The target is a bacterial CinA C-terminal domain-containing protein, possibly just one domain of it. Its site is a beta strand flanked by loops and helices, approached here by a 63-residue minibinder. Every structure, and every gain, loss or tie described, is a computational estimate rather than a measurement.

Target sequence: MNIEMEIGRLLTIKGLTLSIAESCTGGMVCSRITDVSGSSIYFTGGVIAYSNKIKIQMLGVKQEALDTHGAVSAQVAIEMAKGVRERYETNIGLAITGIAGPDGGSLQKPVGLVYLSLKPNTGETICKKCKFIGERKDIRIQSTQMMLEMLLEYLINGS

Starting binder: MSKYRLRVEVERPSAELLRKVLDEVEDMLRALEETDADVVRGIFRFPDGDDTVVASIRLERID

The predicted pose of the binder on its target:
Amino acid sequence: MNIEMEIGRLLTIKGLTLSIAESCTGGMVCSRITDVSGSSIYFTGGVIAYSNKIKIQMLGVKQEALDTHGAVSAQVAIEMAKGVRERYETNIGLAITGIAGPDGGSLQKPVGLVYLSLKPNTGETICKKCKFIGERKDIRIQSTQMMLEMLLEYLINGS
Amino acid sequence: MSKYRLRVEVERPSAELLRKVLDEVEDMLRALEETDADVVRGIFRFPDGDDTVVASIRLERID
Repeated sequence: MNIEMEIGRLLTIKGLTLSIAESCTGGMVCSRITDVSGSSIYFTGGVIAYSNKIKIQMLGVKQEALDTHGAVSAQVAIEMAKGVRERYETNIGLAITGIAGPDGGSLQKPVGLVYLSLKPNTGETICKKCKFIGERKDIRIQSTQMMLEMLLEYLINGS
Repeated sequence: MSKYRLRVEVERPSAELLRKVLDEVEDMLRALEETDADVVRGIFRFPDGDDTVVASIRLERID
């Protein structure tokens, strides 16, 4: 059983619903989740928030957080996860924001920097900061896989 | 006063790399202080000569 099917099994058994906010991954996380037949039982929907304007308008990310920390930050990732969860009225919101490259990096925020967040209605709010290596496709694939792994770990250990 | 648990796993880092790992811990603490996150985890791949060193960091608020 692949990771997506195990996630689906656990979400179904626990009666939990899921929504996802993506930036650099462009819908790859949602695509992996929906590869499972019957995923509509637990997956409500997602947002591709590829600009700061959409992060604000669709997810309620605060202008101050964007101005202070930038879009690729723990603060914005957590706000994105909260926003998608609230907008889609789910038990769990996931968010991913990062720099897939080849452009957009800096010395302080290099290509491969990705923040992942999981924000449940109840239980622990989790943020993961990752620095991946490889080309744009590699970084997007690794980010997607890490998000699924983070969700699975939460479902197994978040009792 | 909040209390925290820190776990760091990294194998054979240079002193320079250890300093980078400590910088990441400080940034993660700031994220916990400035957000409502309960746990911040880090997975960092650092070049160290011809090798890549992986650091795993877990910082959590425990009260």

The binder's second strand pairs with the target's backbone from Thr125 to Lys131. From the binder's first helix, Glu24 and Asp27 form salt bridges with target Lys129, and Glu24 also reaches Lys131.

## Round 1: position 37

What does histidine in place of the binder's Ala37 do? It is predicted to diminish binding. This loop alanine grazes target Ile78 and Thr125, whereas the variant cannot be placed with confidence. There may be too little room for a ring.

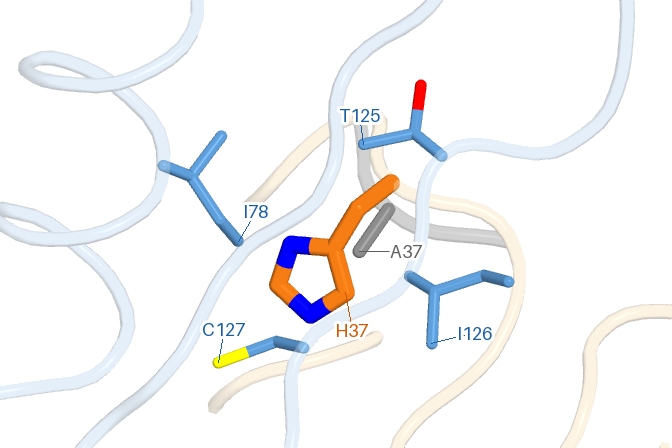
Histidine in place of Ala37, overlaid on the earlier pose near target Ile78, Thr125 and Cys127, with the old side chain gray, the new one orange and target residues blue. Only one of the repeated predictions is pictured each time, with dashes for its possible hydrogen bonds; the text counts only contacts that most of the models share.

## Round 2: position 43

How does glutamate fare in place of Ile43, in the binder's second strand? It is predicted to be advantageous, and becomes the current lead. Both residues make backbone hydrogen bonds with target Lys129 and Lys131 and rest against Met146. Elsewhere, binder Arg45 gains contact with target Phe132 and a hydrogen bond to Gln142, while binder Glu34 loses its hydrogen bonds to His69 and Gln75. A polar side chain may suit these lysine-rich surroundings.

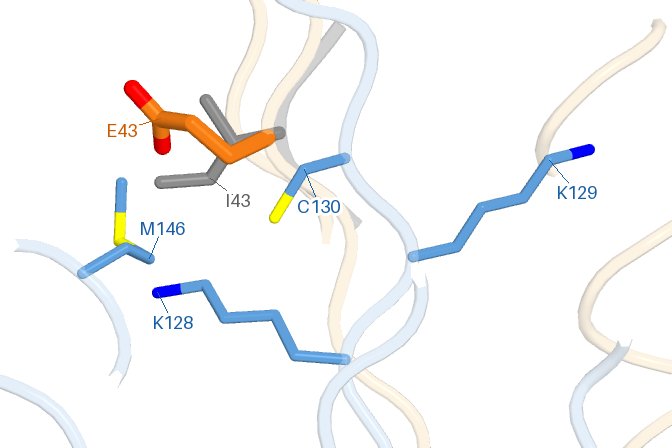
Glutamate in place of Ile43, with target Lys128, Lys129, Cys130 and Met146.

## Round 3: position 9

What follows from glycine in place of Glu9, in the binder's first strand? The variant is a poorer predicted binder. Neither residue touches the target consistently, but binder Val39 loses its packing against target Ile126. Glycine's flexibility may loosen the sheet that supports the interface.

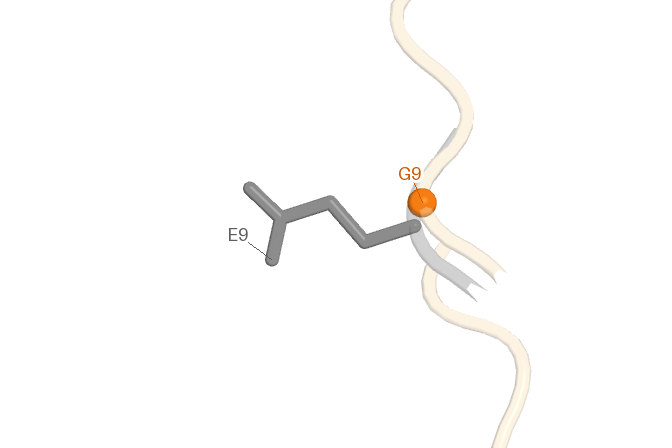
Glycine in place of Glu9, with no target residue near enough to draw.

## Round 4: position 39

What about isoleucine in place of the binder's Val39? This swap is predicted to boost binding and is carried forward. Isoleucine keeps valine's backbone bonds to target Thr125 and Cys127 and its packing against Ile126, and also reaches Glu124. It probably covers more surface while retaining the beta-branched shape that strands favor.

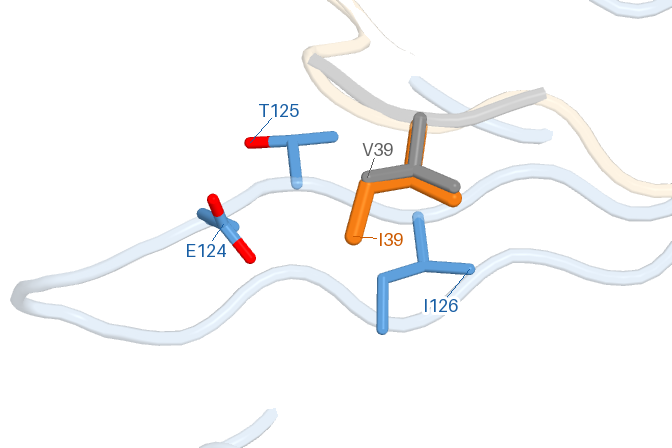
Isoleucine in place of Val39, with target Glu124, Thr125 and Ile126.

## Round 5: position 45

How does the binder respond to serine in place of Arg45? It is expected to be a much weaker binder. Arginine bonds to the backbone of target Lys131, lies against Phe132 and hydrogen-bonds to Gln142. Serine only contacts Ile133, so arginine's reach appears to secure this end of the strand.

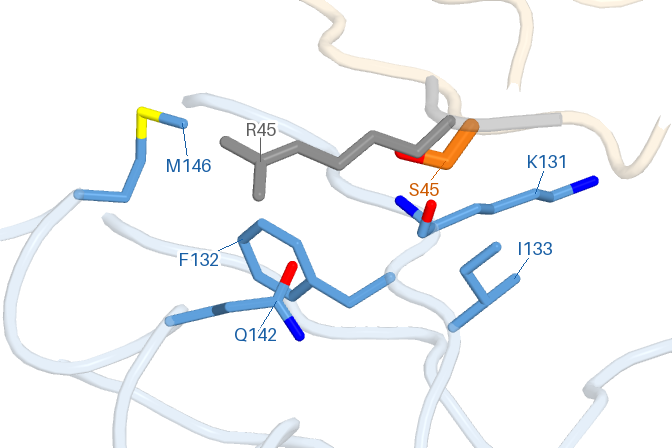
Serine in place of Arg45, with target Lys131, Phe132, Ile133 and Gln142.

## Round 6: position 44

What is the effect of alanine in place of the binder's Phe44? The swap is predicted to be highly damaging. The ring lies against target Lys129 and Lys131, whose long carbon chains offer a nonpolar surface. With only a methyl group there, no reliable pose emerges, suggesting that this packing anchors the binder.

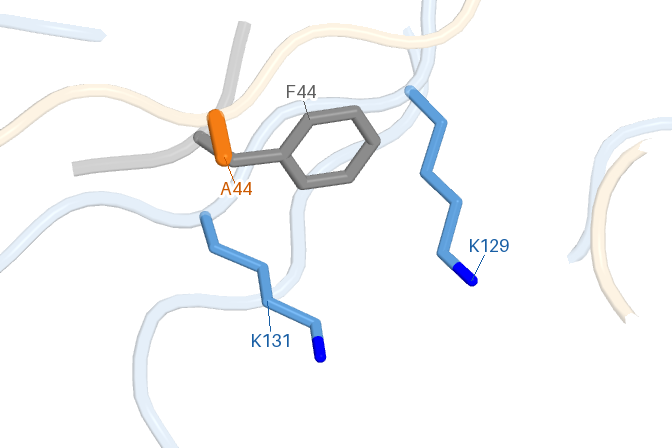
Alanine in place of Phe44, with target Lys129 and Lys131.

## Round 7: position 39

How does leucine compare in place of the binder's Ile39? It is predicted to diminish binding sharply. The backbone bonds and contact with target Ile126 survive, and binder Glu34 regains a hydrogen bond to Gln75, but packing against Glu124 disappears. Leucine matches isoleucine in size yet lacks the beta branch it shares with valine, so shape probably matters.

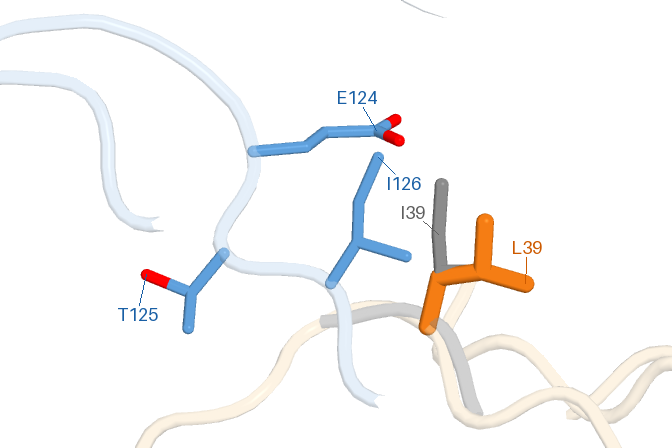
Leucine in place of Ile39, with target Glu124, Thr125 and Ile126.

## Round 8: position 38

What happens with serine in place of the binder's Asp38? The result is a far poorer predicted binder. This loop aspartate rests against target Glu124 and hydrogen-bonds to the backbone of Thr125 through both its own backbone and its side chain. The serine variant's placement is uncertain, perhaps because a short hydroxyl cannot stand in for the carboxylate.

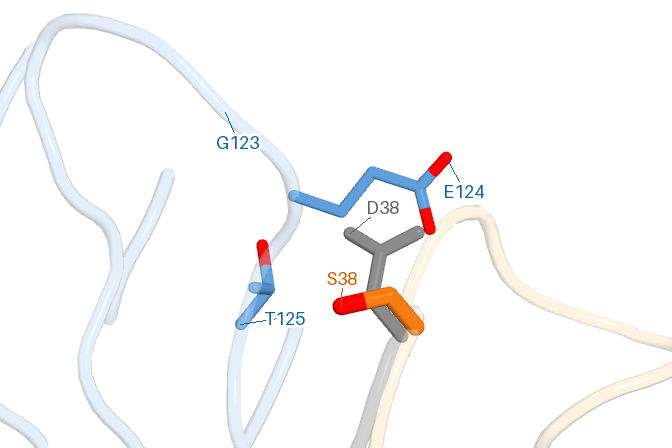
Serine in place of Asp38, with target Gly123, Glu124 and Thr125.

## Round 9: position 34

What comes of aspartate in place of Glu34, in the binder's first helix? The variant is expected to be a weaker binder. Glutamate brushes target His69 and Gln75, and aspartate brushes only Gln75. Such faint contacts do little to explain the result.

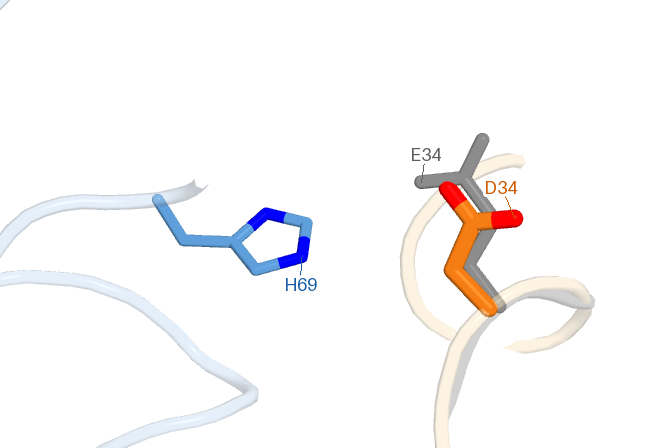
Aspartate in place of Glu34, with target His69.

## Round 10: position 37

How does threonine do in place of the binder's Ala37? It is predicted to be very damaging. Alanine sits lightly against target Ile78, Thr125 and Cys127, while threonine, like histidine, leaves the pose in doubt. Together they suggest a cramped spot, where branching near the backbone may be especially awkward.

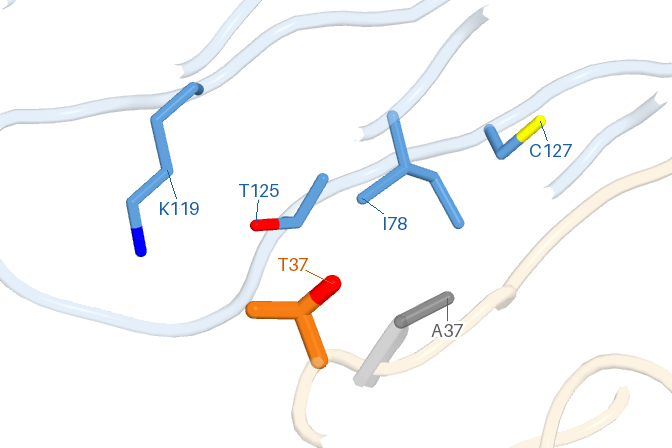
Threonine in place of Ala37, with target Ile78, Lys119, Thr125 and Cys127.

## Round 11: position 43

What changes with histidine in place of the binder's Glu43? It is predicted to be tolerated, with no clear gain, so glutamate stays. Histidine preserves the backbone bonds and packing against target Met146, and adds Phe132. Binder Arg45 picks up target Ile133, but binder Arg41 lies near the similarly charged Lys128. Polarity, more than negative charge, seems to be what suits position 43.

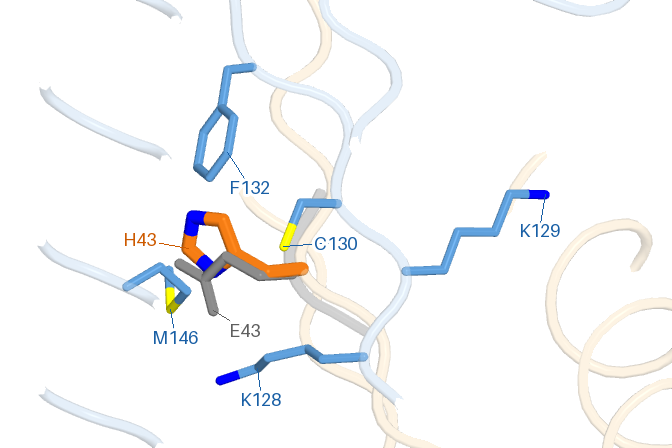
Histidine in place of Glu43, with target Lys129, Phe132 and Met146.

## Round 12: position 31

What does asparagine in place of Ala31 do in the binder's first helix? It is predicted to boost binding greatly, and the variant becomes the current lead. Alanine only skims target Ala74, whereas asparagine settles against it. The longer side chain may close a gap, though this one contact hardly explains so large a change.

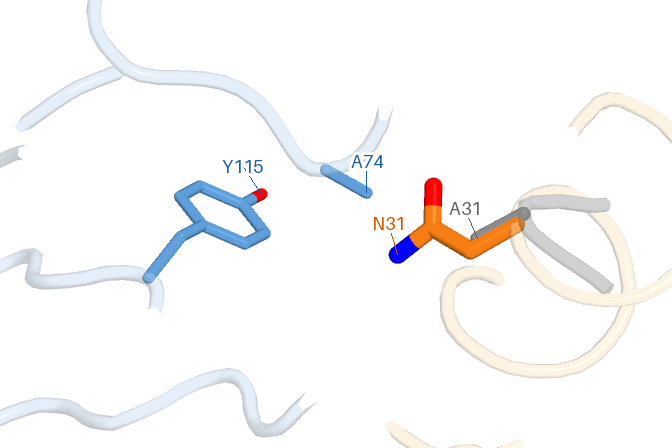
Asparagine in place of Ala31, with target Ala74 and Tyr115.

## Round 13: position 41

How does glutamate perform in place of the binder's Arg41? It gives a better predicted binder and is kept. Both residues bond to the backbone of target Cys127 and Lys129 and lie against Ile126 and Lys128. The salt bridge moves from target Glu153 to Lys128, at the price of two like-charge pairings: binder Glu41 near Glu153, and binder Glu60 near target Glu124. Charge does not clearly account for the gain, and shedding arginine's bulky tip may help.

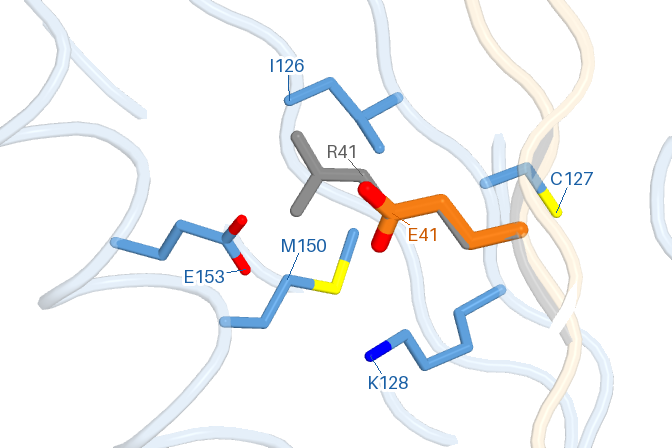
Glutamate in place of Arg41, with target Ile126, Lys128 and Glu153.

## Round 14: position 34

What about asparagine in place of the binder's Glu34? Predicted binding is essentially unchanged, and the current lead stands. Both residues merely graze target Gln75. Since asparagine is as short as aspartate, length alone is unlikely to explain round 9; a charge held close to the helix may be the trouble.

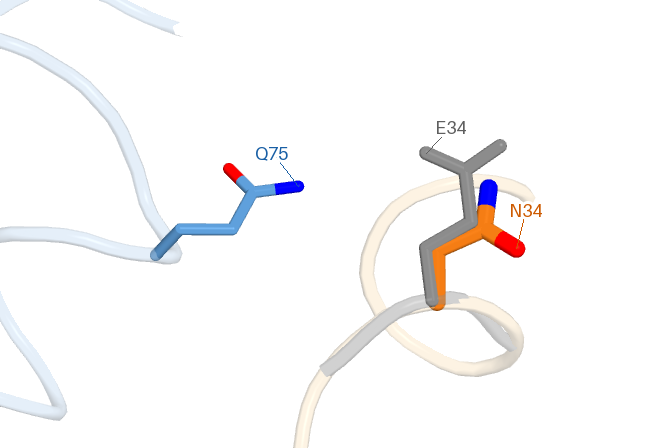
Asparagine in place of Glu34, with target Gln75.

## Round 15: position 44

What results from aspartate in place of the binder's Phe44? The variant is expected to be a far weaker binder. Where the ring contacts target Lys129 and Lys131, aspartate scarcely reaches Lys131. Binder Asp36 gains a salt bridge with target Lys119, but binder Glu41 loses Ile126, and binder Glu43 loses Met146 and its backbone bond to Lys131. As with alanine, the missing ring seems decisive, and opposite charge does not compensate.

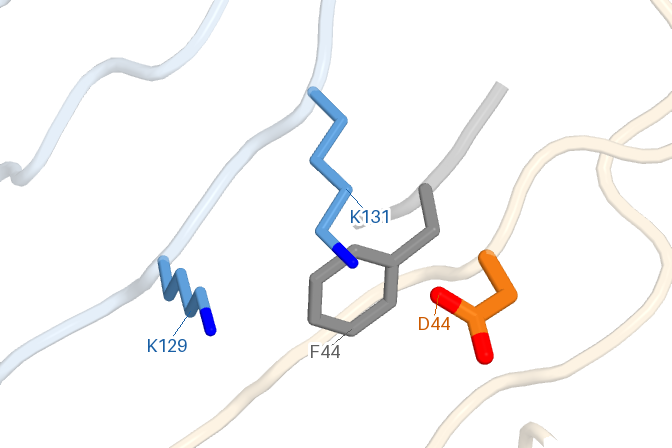
Aspartate in place of Phe44, with target Lys129 and Lys131.

## Round 16: position 41

How does lysine fare in place of the binder's Glu41? It is predicted to be neutral, so glutamate remains. Packing and backbone bonds persist, while the salt bridge returns from target Lys128 to Glu153. Either charge finds a partner, which suggests that arginine's drawback lies in its shape.

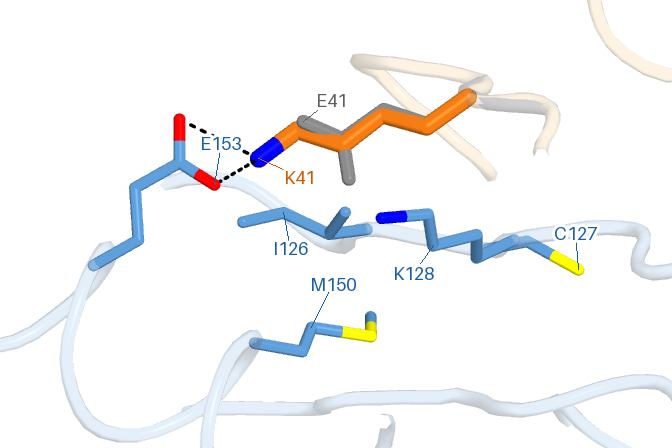
Lysine in place of Glu41, with target Ile126, Lys128 and Glu153.

## What the target wants

The best design carries asparagine in place of Ala31, isoleucine in place of Val39, glutamate in place of Arg41 and glutamate in place of Ile43. It is a far better predicted binder than the starting design, with a confidently modelled interface.

Final binder: MSKYRLRVEVERPSAELLRKVLDEVEDMLRNLEETDADIVEGEFRFPDGDDTVVASIRLERID

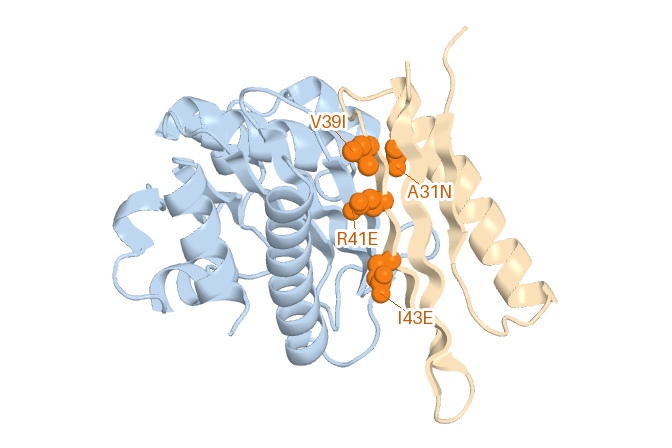
The final complex, with the target pale blue, the binder pale orange and the changed side chains as orange spheres.

The predictions favor a binder strand paired with target Thr125 through Lys131. Along it, they favor binder Asp38 bonding to the target backbone, beta-branched Ile39 against target Glu124 and Ile126, the ring of Phe44 across the two target lysines, and long Arg45 reaching target Phe132 and Gln142. Binder position 41 accepts glutamate or lysine, and position 43 glutamate or histidine. In the binder's helix, Asn31 is preferred against target Ala74, while Glu24 and Asp27 supply salt bridges whose worth is untested.

The same predictions argue against enlarging binder Ala37, shrinking the side chains at 38, 44 or 45, and using leucine at 39, aspartate at 34 or glycine at 9 in the supporting sheet.